# Mutating a nanobody against a phage tail assembly protein

The target is a phage tail assembly protein from Acetobacteraceae, possibly just one domain of it.

Target sequence: MTAPVVNGAATPATTPAASAAVARPDRPTLPAGAEYLADGSVKVTLQYPVEQKSIVNGTPQTEQVGSIVLNRLKGRGITEMLNAQGEGNRIRAMLEASAGMTGPKADALLGDMDGADFLLLSEVASTFLKRGAKTGQSS

Starting nanobody: QVQLVESGGGLVQAGGSLRLSCAASGIPLILATSAWYRQDPGKQRALVARIKLAGTTEYDDSVKGRFTISRDNAKNTVHLQMNSLKPEDTAVYYCNAYSVVLLKDYWGQGTQVTVSS

In silico complex, binder last:
């Protein structure tokens, strides 16, 4: 698999381009609003951006959050999720671990998010938890 | 404690329809990936249809256009509407839910679907 070639200075292929979903059959199909990035993480575009307010050097700031990048969970993220108390907190912990964010600002972001966007993020993150299709009794 | 209870299976003539239902307790299906699998004698269970947290659906190629998976979050049920049934659809159908809060797959006991020619 070759990388796209610049005329006169071709870069040797890499592959994967495409890692294109075709080249990686274990790579789940993403819902609308989500797309794979080159490193295998997933960018989820929010339909309803979240306004976050903060204080920077004593000055109030307002920013829009229009997308979240989710990564595969590591064991620490799984542990944090399982240690969280209550179903809602477990989902929040999963999303925070996948997005690599923590603390009151992260809690506020997820808490202010539209429910449809929250469920879209949760769907994408949960895809990272699956190892493969289950066919019933293991052989 | 999580339980999945299937219903709606039975005997039907080819070309007919059935609606399978799966009632879940102990797990909110809005926080689960729900699916229907089928099992033929001597074989592993195979995915028929899946519905994910945001409502994204996936179907085996053999049932596309004939089967529809849906979830009723208020009743905490998932359904499989099976239309234009063929004898090849005869199998035991199992409800499956993967809970993202419990990190575990759950299975029902199965319901028999038999399609006669």
């Amino acid at each position: 698999m070759t990388a796209p070639v610049v005329n006169g200075a071709a870069t040797p292929a890499t592959t994967p381009a495409a890692s294109a979903a075709v080249a990686r059959p274990d790579r789940p199909t993403l819902p609308a609003g989500a797309e794979y990035l080159a490193d295998g993480s997933v960018k989820v575009t929010l339909q309803y951006p979240v306004e976050q307010k903060s204080i920077v050097n004593g000055t109030p700031q307002t920013e829009q959050v229009g997308s979240i990048v989710l990564n595969r969970l590591k064991g620490r993220g799984i542990t944090e999720m399982l240690n969280a108390q209550g179903e809602g907190n477990r989902i929040r912990a999963m999303l925070e671990a996948s997005a690599g964010m923590t603390g009151p600002k992260a809690d506020a972001l997820l808490g202010d998010m539209d429910g449809a966007d929250f469920l879209l993020l949760s769907e994408v993150a949960s895809t990272f938890l699956k190892r493969g299709a289950k066919t019933g009794q293991s052989s | 404690q999580v339980q999945l209870v299937e219903s709606g299976g039975g005997l039907v003539q080819a070309g007919g329809s059935l609606r399978l239902s799966c009632a879940a307790s102990g797990i909110p299906l809005i926080l689960a990936t729900s699916a229907w699998y089928r099992q033929d004698p001597g074989k592993q269970r195979a995915l028929v249809a899946r519905i994910k947290l945001a409502g994204t659906t996936e179907y085996d190629d053999s049932v596309k256009g004939r089967f529809t998976i849906s979830r009723d979050n208020a009743k905490n049920t998932v359904h499989l509407q099976m239309n234009s049934l063929k004898p090849e659809d005869t199998a035991v159908y199992y409800c499956n839910a993967y809970s993202v809060v419990l990190l575990k797959d759950y299975w029902g006991q199965g319901t028999q679907v038999t399609v006669s020619s």

Numbering runs sequentially along each chain, with no antibody scheme. All structures and effects here come from computation, and none is experimentally confirmed.

The nanobody's CDR1 touches target Leu119, and CDR2 gathers around target Glu123. CDR3 lies across helical residues including target Met81, Leu82, Ile91 and Leu129, while the framework meets target Lys134 to Gly136. This design is the current lead to begin with, and all mutations are in the nanobody.

## Tyr98Lys and Val101Leu

In CDR3, Tyr98 rests on target Leu129, while Val101 contacts target Glu87, Arg90 and Ile91. This mutant is predicted to reduce affinity sharply compared with the current lead. The model finds no reliable binding arrangement, so neither mutation can be singled out.

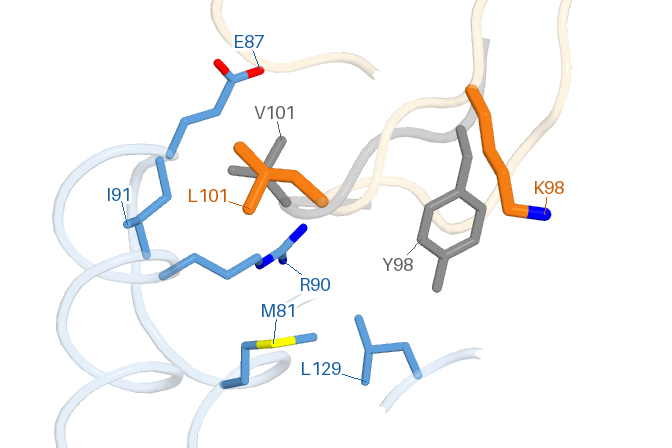
Val101Leu and Tyr98Lys with target Met81, Glu87, Arg90, Ile91 and Leu129; in close-ups, old side chains are gray, new ones orange and target residues blue. Here and below, any dashes link polar atoms that lie close in one sampled model; only those that persist from model to model count as bonds in the text.

## Leu103Gln and Asp105Glu

CDR3's Leu103 sits against target Met81 and Leu82, and Asp105 has no consistent partner. Predicted binding is much worse than the current lead's. The mutant's placement is uncertain, though a polar amide plausibly suits that greasy patch poorly.

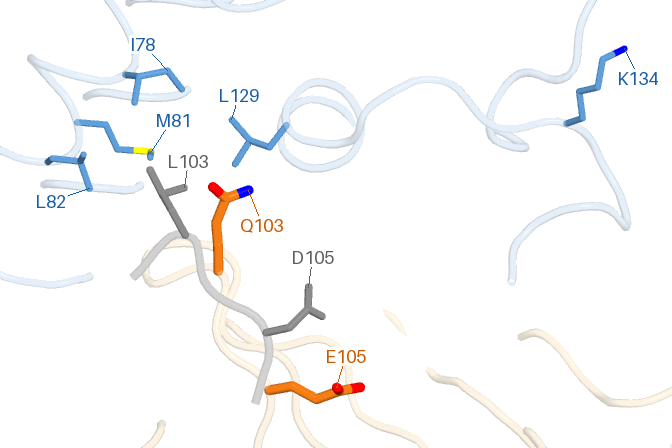
Leu103Gln and Asp105Glu with target Ile78, Met81, Leu82, Leu129 and Lys134.

## Tyr98Trp and Asp105Glu

Tyr98 leans on target Leu129, while Asp105 makes no lasting contact. Judged against the current lead, this mutant's modelled hold is far firmer, and both mutations carry forward. Trp98 lies against target Lys130, and Glu105 stays unengaged. The larger ring probably offers lysine's hydrocarbon stem more surface, although the pairing leaves that unproven.

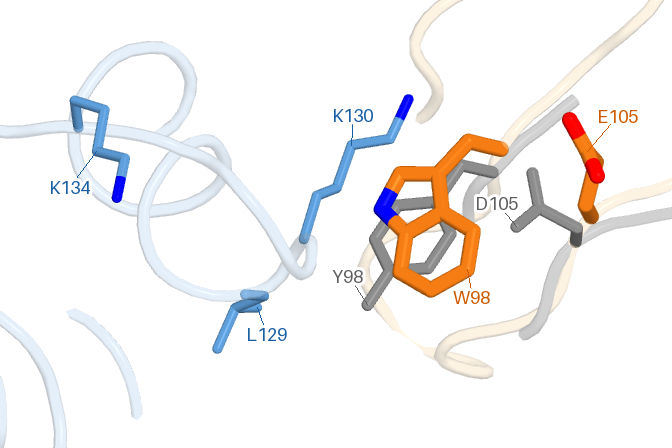
Tyr98Trp and Asp105Glu with target Leu129, Lys130 and Lys134.

## Leu31Phe and Gly55Leu

Leu31 in CDR1 contacts target Ile91, and Gly55 in CDR2 grazes target Glu123. Computed affinity improves, making this mutant the current lead. Phe31 reaches both Ile91 and target Leu119, while Leu55 still only brushes Glu123. An aromatic ring bridging hydrophobic side chains is a likely explanation, though Leu55 may contribute.

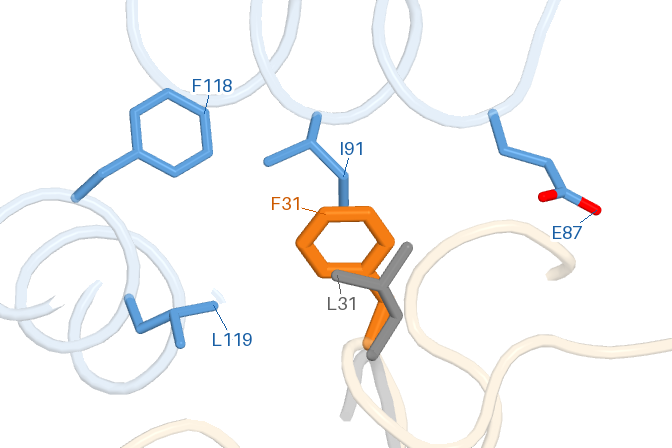
Leu31Phe with target Glu87, Ile91, Phe118 and Leu119.

## Leu103Arg and Glu105Gly

In the current lead, Leu103 nestles against target Leu82 and Leu129, and Glu105 has no regular partner. Once these mutations are made, the predicted interaction is badly undermined. Arg103 touches target Met81 and Leu129 but loses Leu82, and Gly105 stays unengaged. The hydrogen bond from nanobody Val101's backbone to target Arg90 also disappears, suggesting that a charge in this nonpolar patch unsettles the loop.

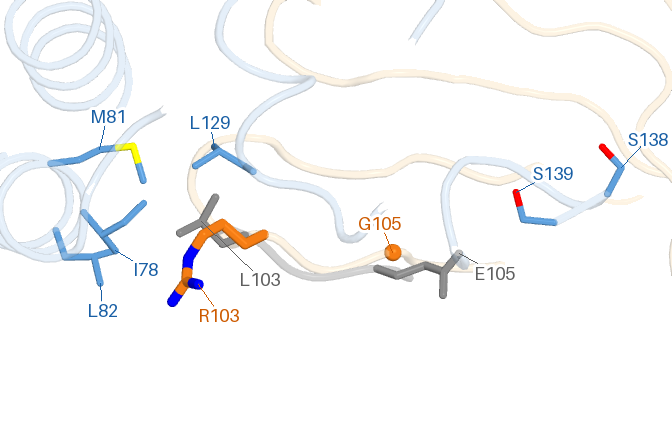
Leu103Arg and Glu105Gly with target Ile78, Met81, Leu82, Leu129, Ser138 and Ser139.

## Arg50Ser and Thr56Lys

In CDR2, Arg50 has no persistent contact, and Thr56 hydrogen-bonds to target Glu123. With these mutations, the complex is expected to form far less readily. Ser50 finds no partner, and Lys56 lies against target Thr29, Leu30 and Pro31 instead of pairing with Glu123. Losing the short hydroxyl's hydrogen bond may be the cost.

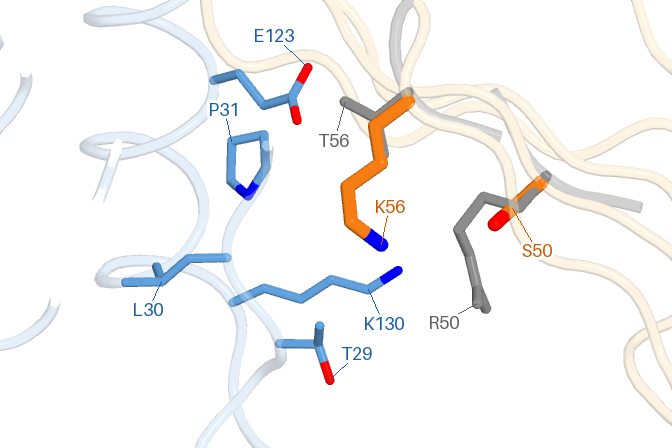
Thr56Lys and Arg50Ser with target Thr29, Leu30, Pro31, Glu123 and Lys130.

## Pro28Leu and Thr33Ile

In CDR1, Pro28 rests on target Glu87, while Thr33 makes no dependable contact. The pair is predicted to roughly preserve affinity, so the current lead stays. Leu28 keeps Glu87 and adds a backbone hydrogen bond to it, and Ile33 skims target Ser126 and Lys130. The contacts don't explain why these additions bring no gain.

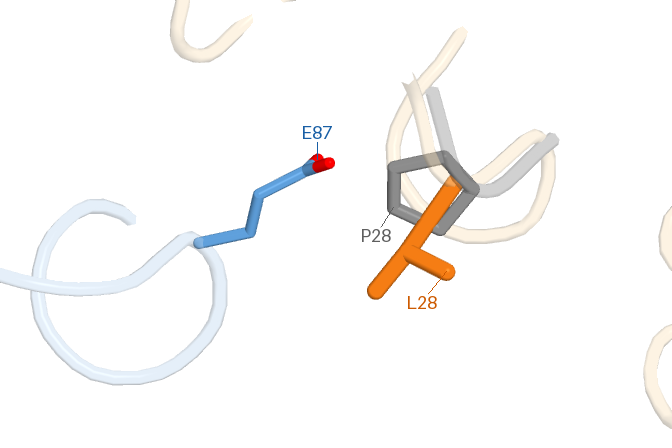
Pro28Leu with target Glu87.

## Phe31Ser and Leu53Ile

Phe31 spans target Ile91 and Leu119. CDR2's Leu53 contacts target Ser122 and Glu123, bonding to the latter through its backbone. Modelled binding is worse than the current lead's. Ile53 keeps those contacts and adds Leu119, but Ser31 hardly reaches Ile91, and nanobody Val100 loses Ile91 too. Serine is probably too small and polar to cover this spot.

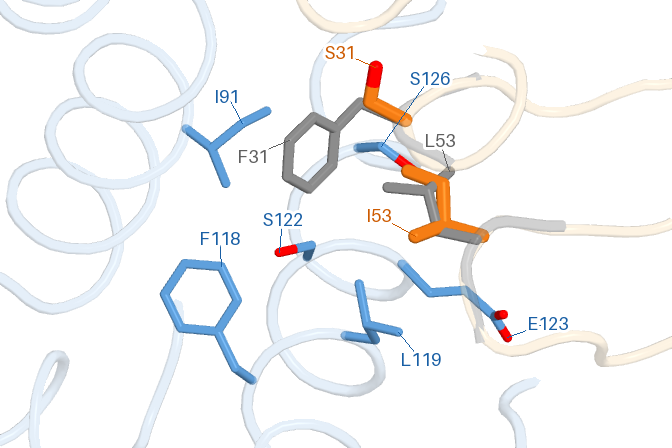
Leu53Ile and Phe31Ser with target Ile91, Phe118, Leu119, Ser122, Glu123 and Ser126.

## Ala54Tyr and Trp98Tyr

CDR2's Ala54 fits against target Leu119, Leu120 and Glu123, with a backbone hydrogen bond to Glu123. Trp98 covers target Leu129 and Lys130. This mutant's predicted hold is far looser than the current lead's. Tyr54 keeps alanine's contacts and adds target Ala116, whereas Tyr98 only grazes Leu129. The smaller ring at 98 looks the likelier cause, though crowding at 54 remains possible.

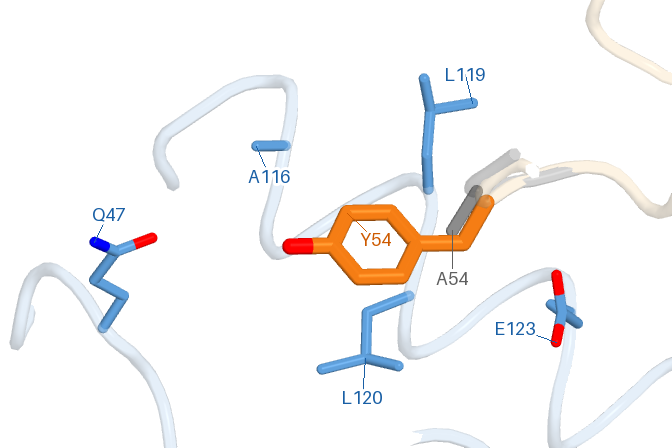
Ala54Tyr with target Gln47, Ala116, Leu119, Leu120 and Glu123.

## Thr56Ile and Leu102Lys

Thr56 hydrogen-bonds to target Glu123, and CDR3's Leu102 brushes target Arg90. Computed affinity declines steeply. Ile56, lacking a hydroxyl, contacts target Pro31 instead, and nanobody Ala54 loses its packing against Glu123. Lys102 has no stable partner. As with Thr56Lys, the missing bond is a reasonable suspect, although a positive charge near Arg90 could also hurt.

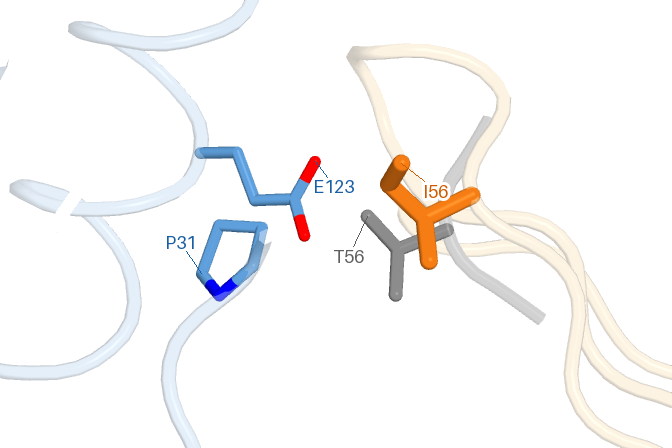
Thr56Ile with target Pro31 and Glu123.

## Trp98Phe and Leu103His

Trp98 lies on target Leu129 and Lys130, and Leu103 on target Leu82 and Leu129. After these mutations, the modelled interaction is greatly weakened. Phe98 loses consistent contact, His103 keeps only Leu129, and nanobody Val101's bond to target Arg90 is gone. Apparently a ring alone is not enough, though either mutation could dominate.

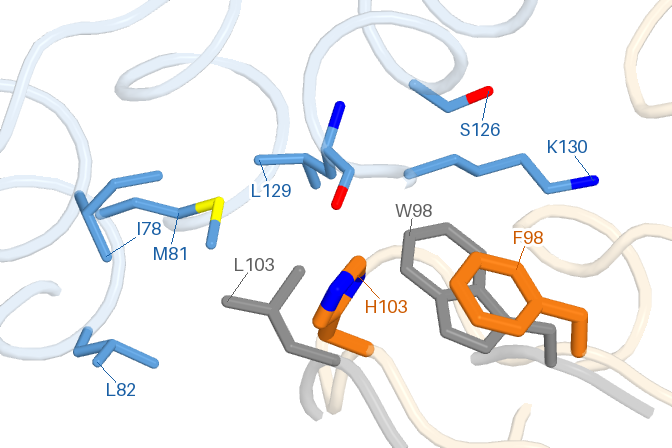
Leu103His and Trp98Phe with target Ile78, Met81, Leu82, Ser126, Leu129 and Lys130.

## Phe31Ile and Trp98Tyr

Phe31 bridges target Ile91 and Leu119, while Trp98 covers target Leu129 and Lys130. This mutant's complex is predicted to form much less readily. Ile31 touches target Glu87 and Ile91 but misses Leu119, and Tyr98 makes only slight contact with Leu129. Both smaller side chains seem short of reach.

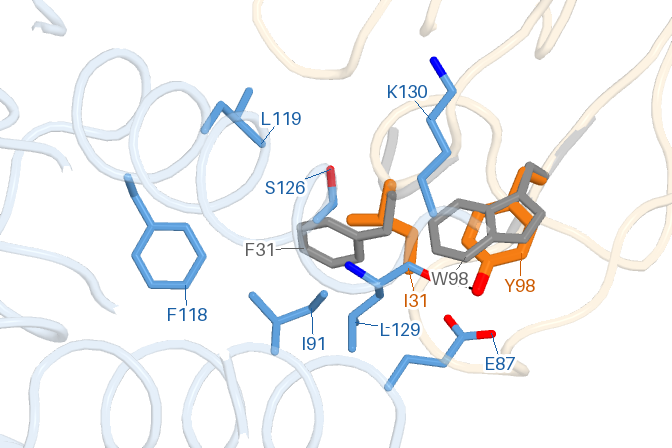
Phe31Ile and Trp98Tyr with target Glu87, Ile91, Phe118, Leu119, Ser126, Leu129 and Lys130.

## Leu55Asp and Leu103Asn

Leu55 skims target Glu123, and Leu103 sits on target Leu82 and Leu129. Compared with the current lead, the pair is predicted to reduce affinity greatly. Asn103 scarcely meets Leu129, and nanobody Val101 again loses its bond to target Arg90. Asp55 grazes Glu123, while nanobody Ala54 loses target Leu119. Both a polar 103 and repulsion between the acids could be responsible.

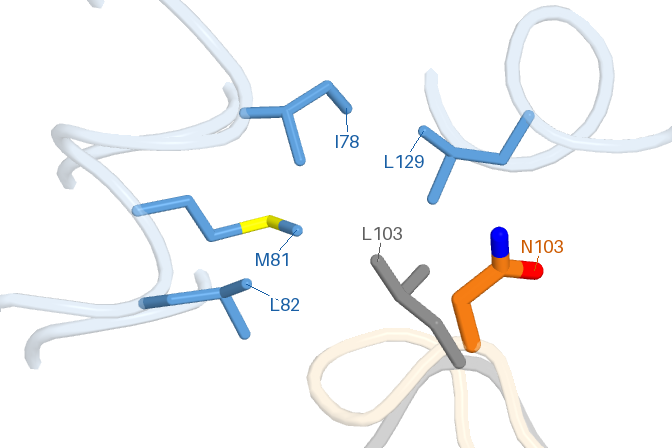
Leu103Asn with target Ile78, Met81, Leu82 and Leu129.

## Val101Pro and Leu102Thr

Val101 contacts target Glu87 and Ile91 and bonds to target Arg90 through its backbone, while Leu102 brushes Arg90. Predicted binding is better than the current lead's, so both mutations are kept. Pro101 retains those interactions and also packs against Arg90, and Thr102 lightly touches Arg90 and target Leu82. Nanobody Phe31 gains Glu87, and Trp98 gains target Ser126. Proline may stiffen CDR3 in a suitable shape, though threonine's share is unknown.

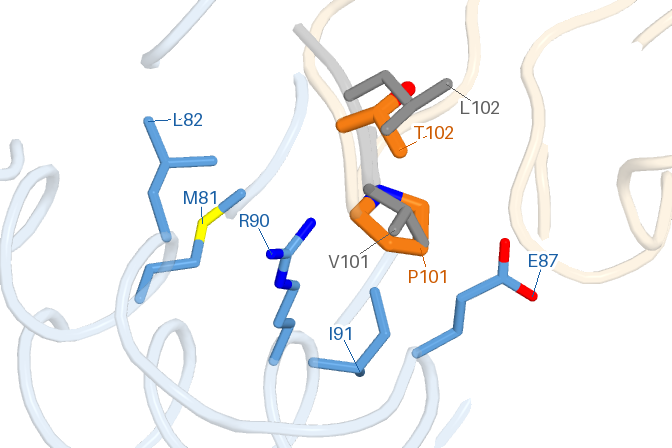
Val101Pro and Leu102Thr with target Met81, Leu82, Glu87, Arg90 and Ile91.

## Lys52Asn and Ala54Lys

In CDR2, Lys52 lies against target Glu123. Ala54 contacts target Leu119, Leu120 and Glu123, with a backbone bond to Glu123. Against the current lead, the modelled hold is far looser. No trustworthy arrangement emerges, so explanations are tentative: asparagine removes a positive charge beside Glu123, and lysine puts one against the leucines.

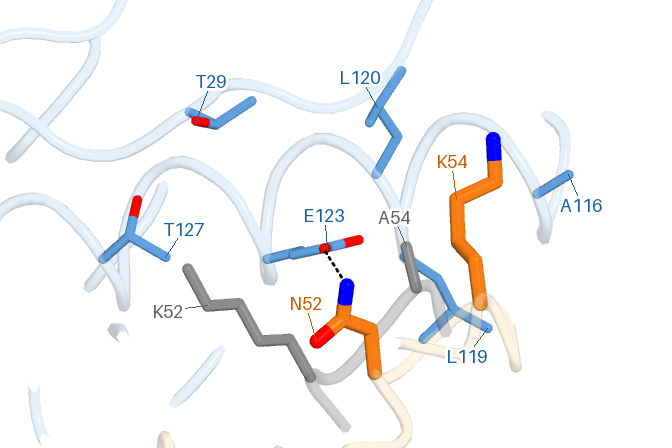
Ala54Lys and Lys52Asn with target Thr29, Ala116, Leu119, Leu120, Glu123 and Thr127.

## What this target wants from a binder

The best design carries Leu31Phe, Gly55Leu, Tyr98Trp, Val101Pro, Leu102Thr and Asp105Glu. It is predicted to bind far better than the start, with a confidently modelled interface.

Final nanobody: QVQLVESGGGLVQAGGSLRLSCAASGIPLIFATSAWYRQDPGKQRALVARIKLALTTEYDDSVKGRFTISRDNAKNTVHLQMNSLKPEDTAVYYCNAWSVPTLKEYWGQGTQVTVSS

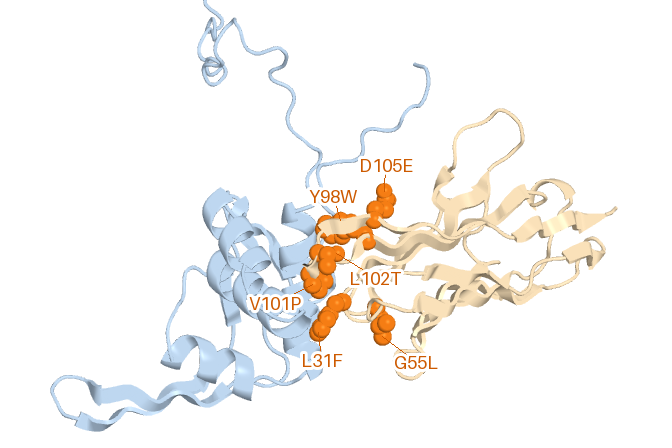
The final complex, with the target pale blue, the nanobody pale orange and side chains that differ from the start as orange spheres.

Since mutations came in pairs, individual preferences are inferences. The predictions favor large aromatics at nanobody positions 31 and 98: phenylalanine across target Ile91 and Leu119, and tryptophan over target Ser126, Leu129 and Lys130. In CDR3, they also favor compact nonpolar Val100 and Pro101 around target Ile91, the backbone bond from 101 to target Arg90, and Leu103 against target Met81 and Leu82.

Around target Glu123, the favored CDR2 keeps Lys52, backbone bonds from Leu53 and a small Ala54, and Thr56's hydroxyl. The predictions argue against polar or charged side chains at 103, smaller ones at 31 or 98, bulky ones at 54, and giving up Thr56's hydrogen bond.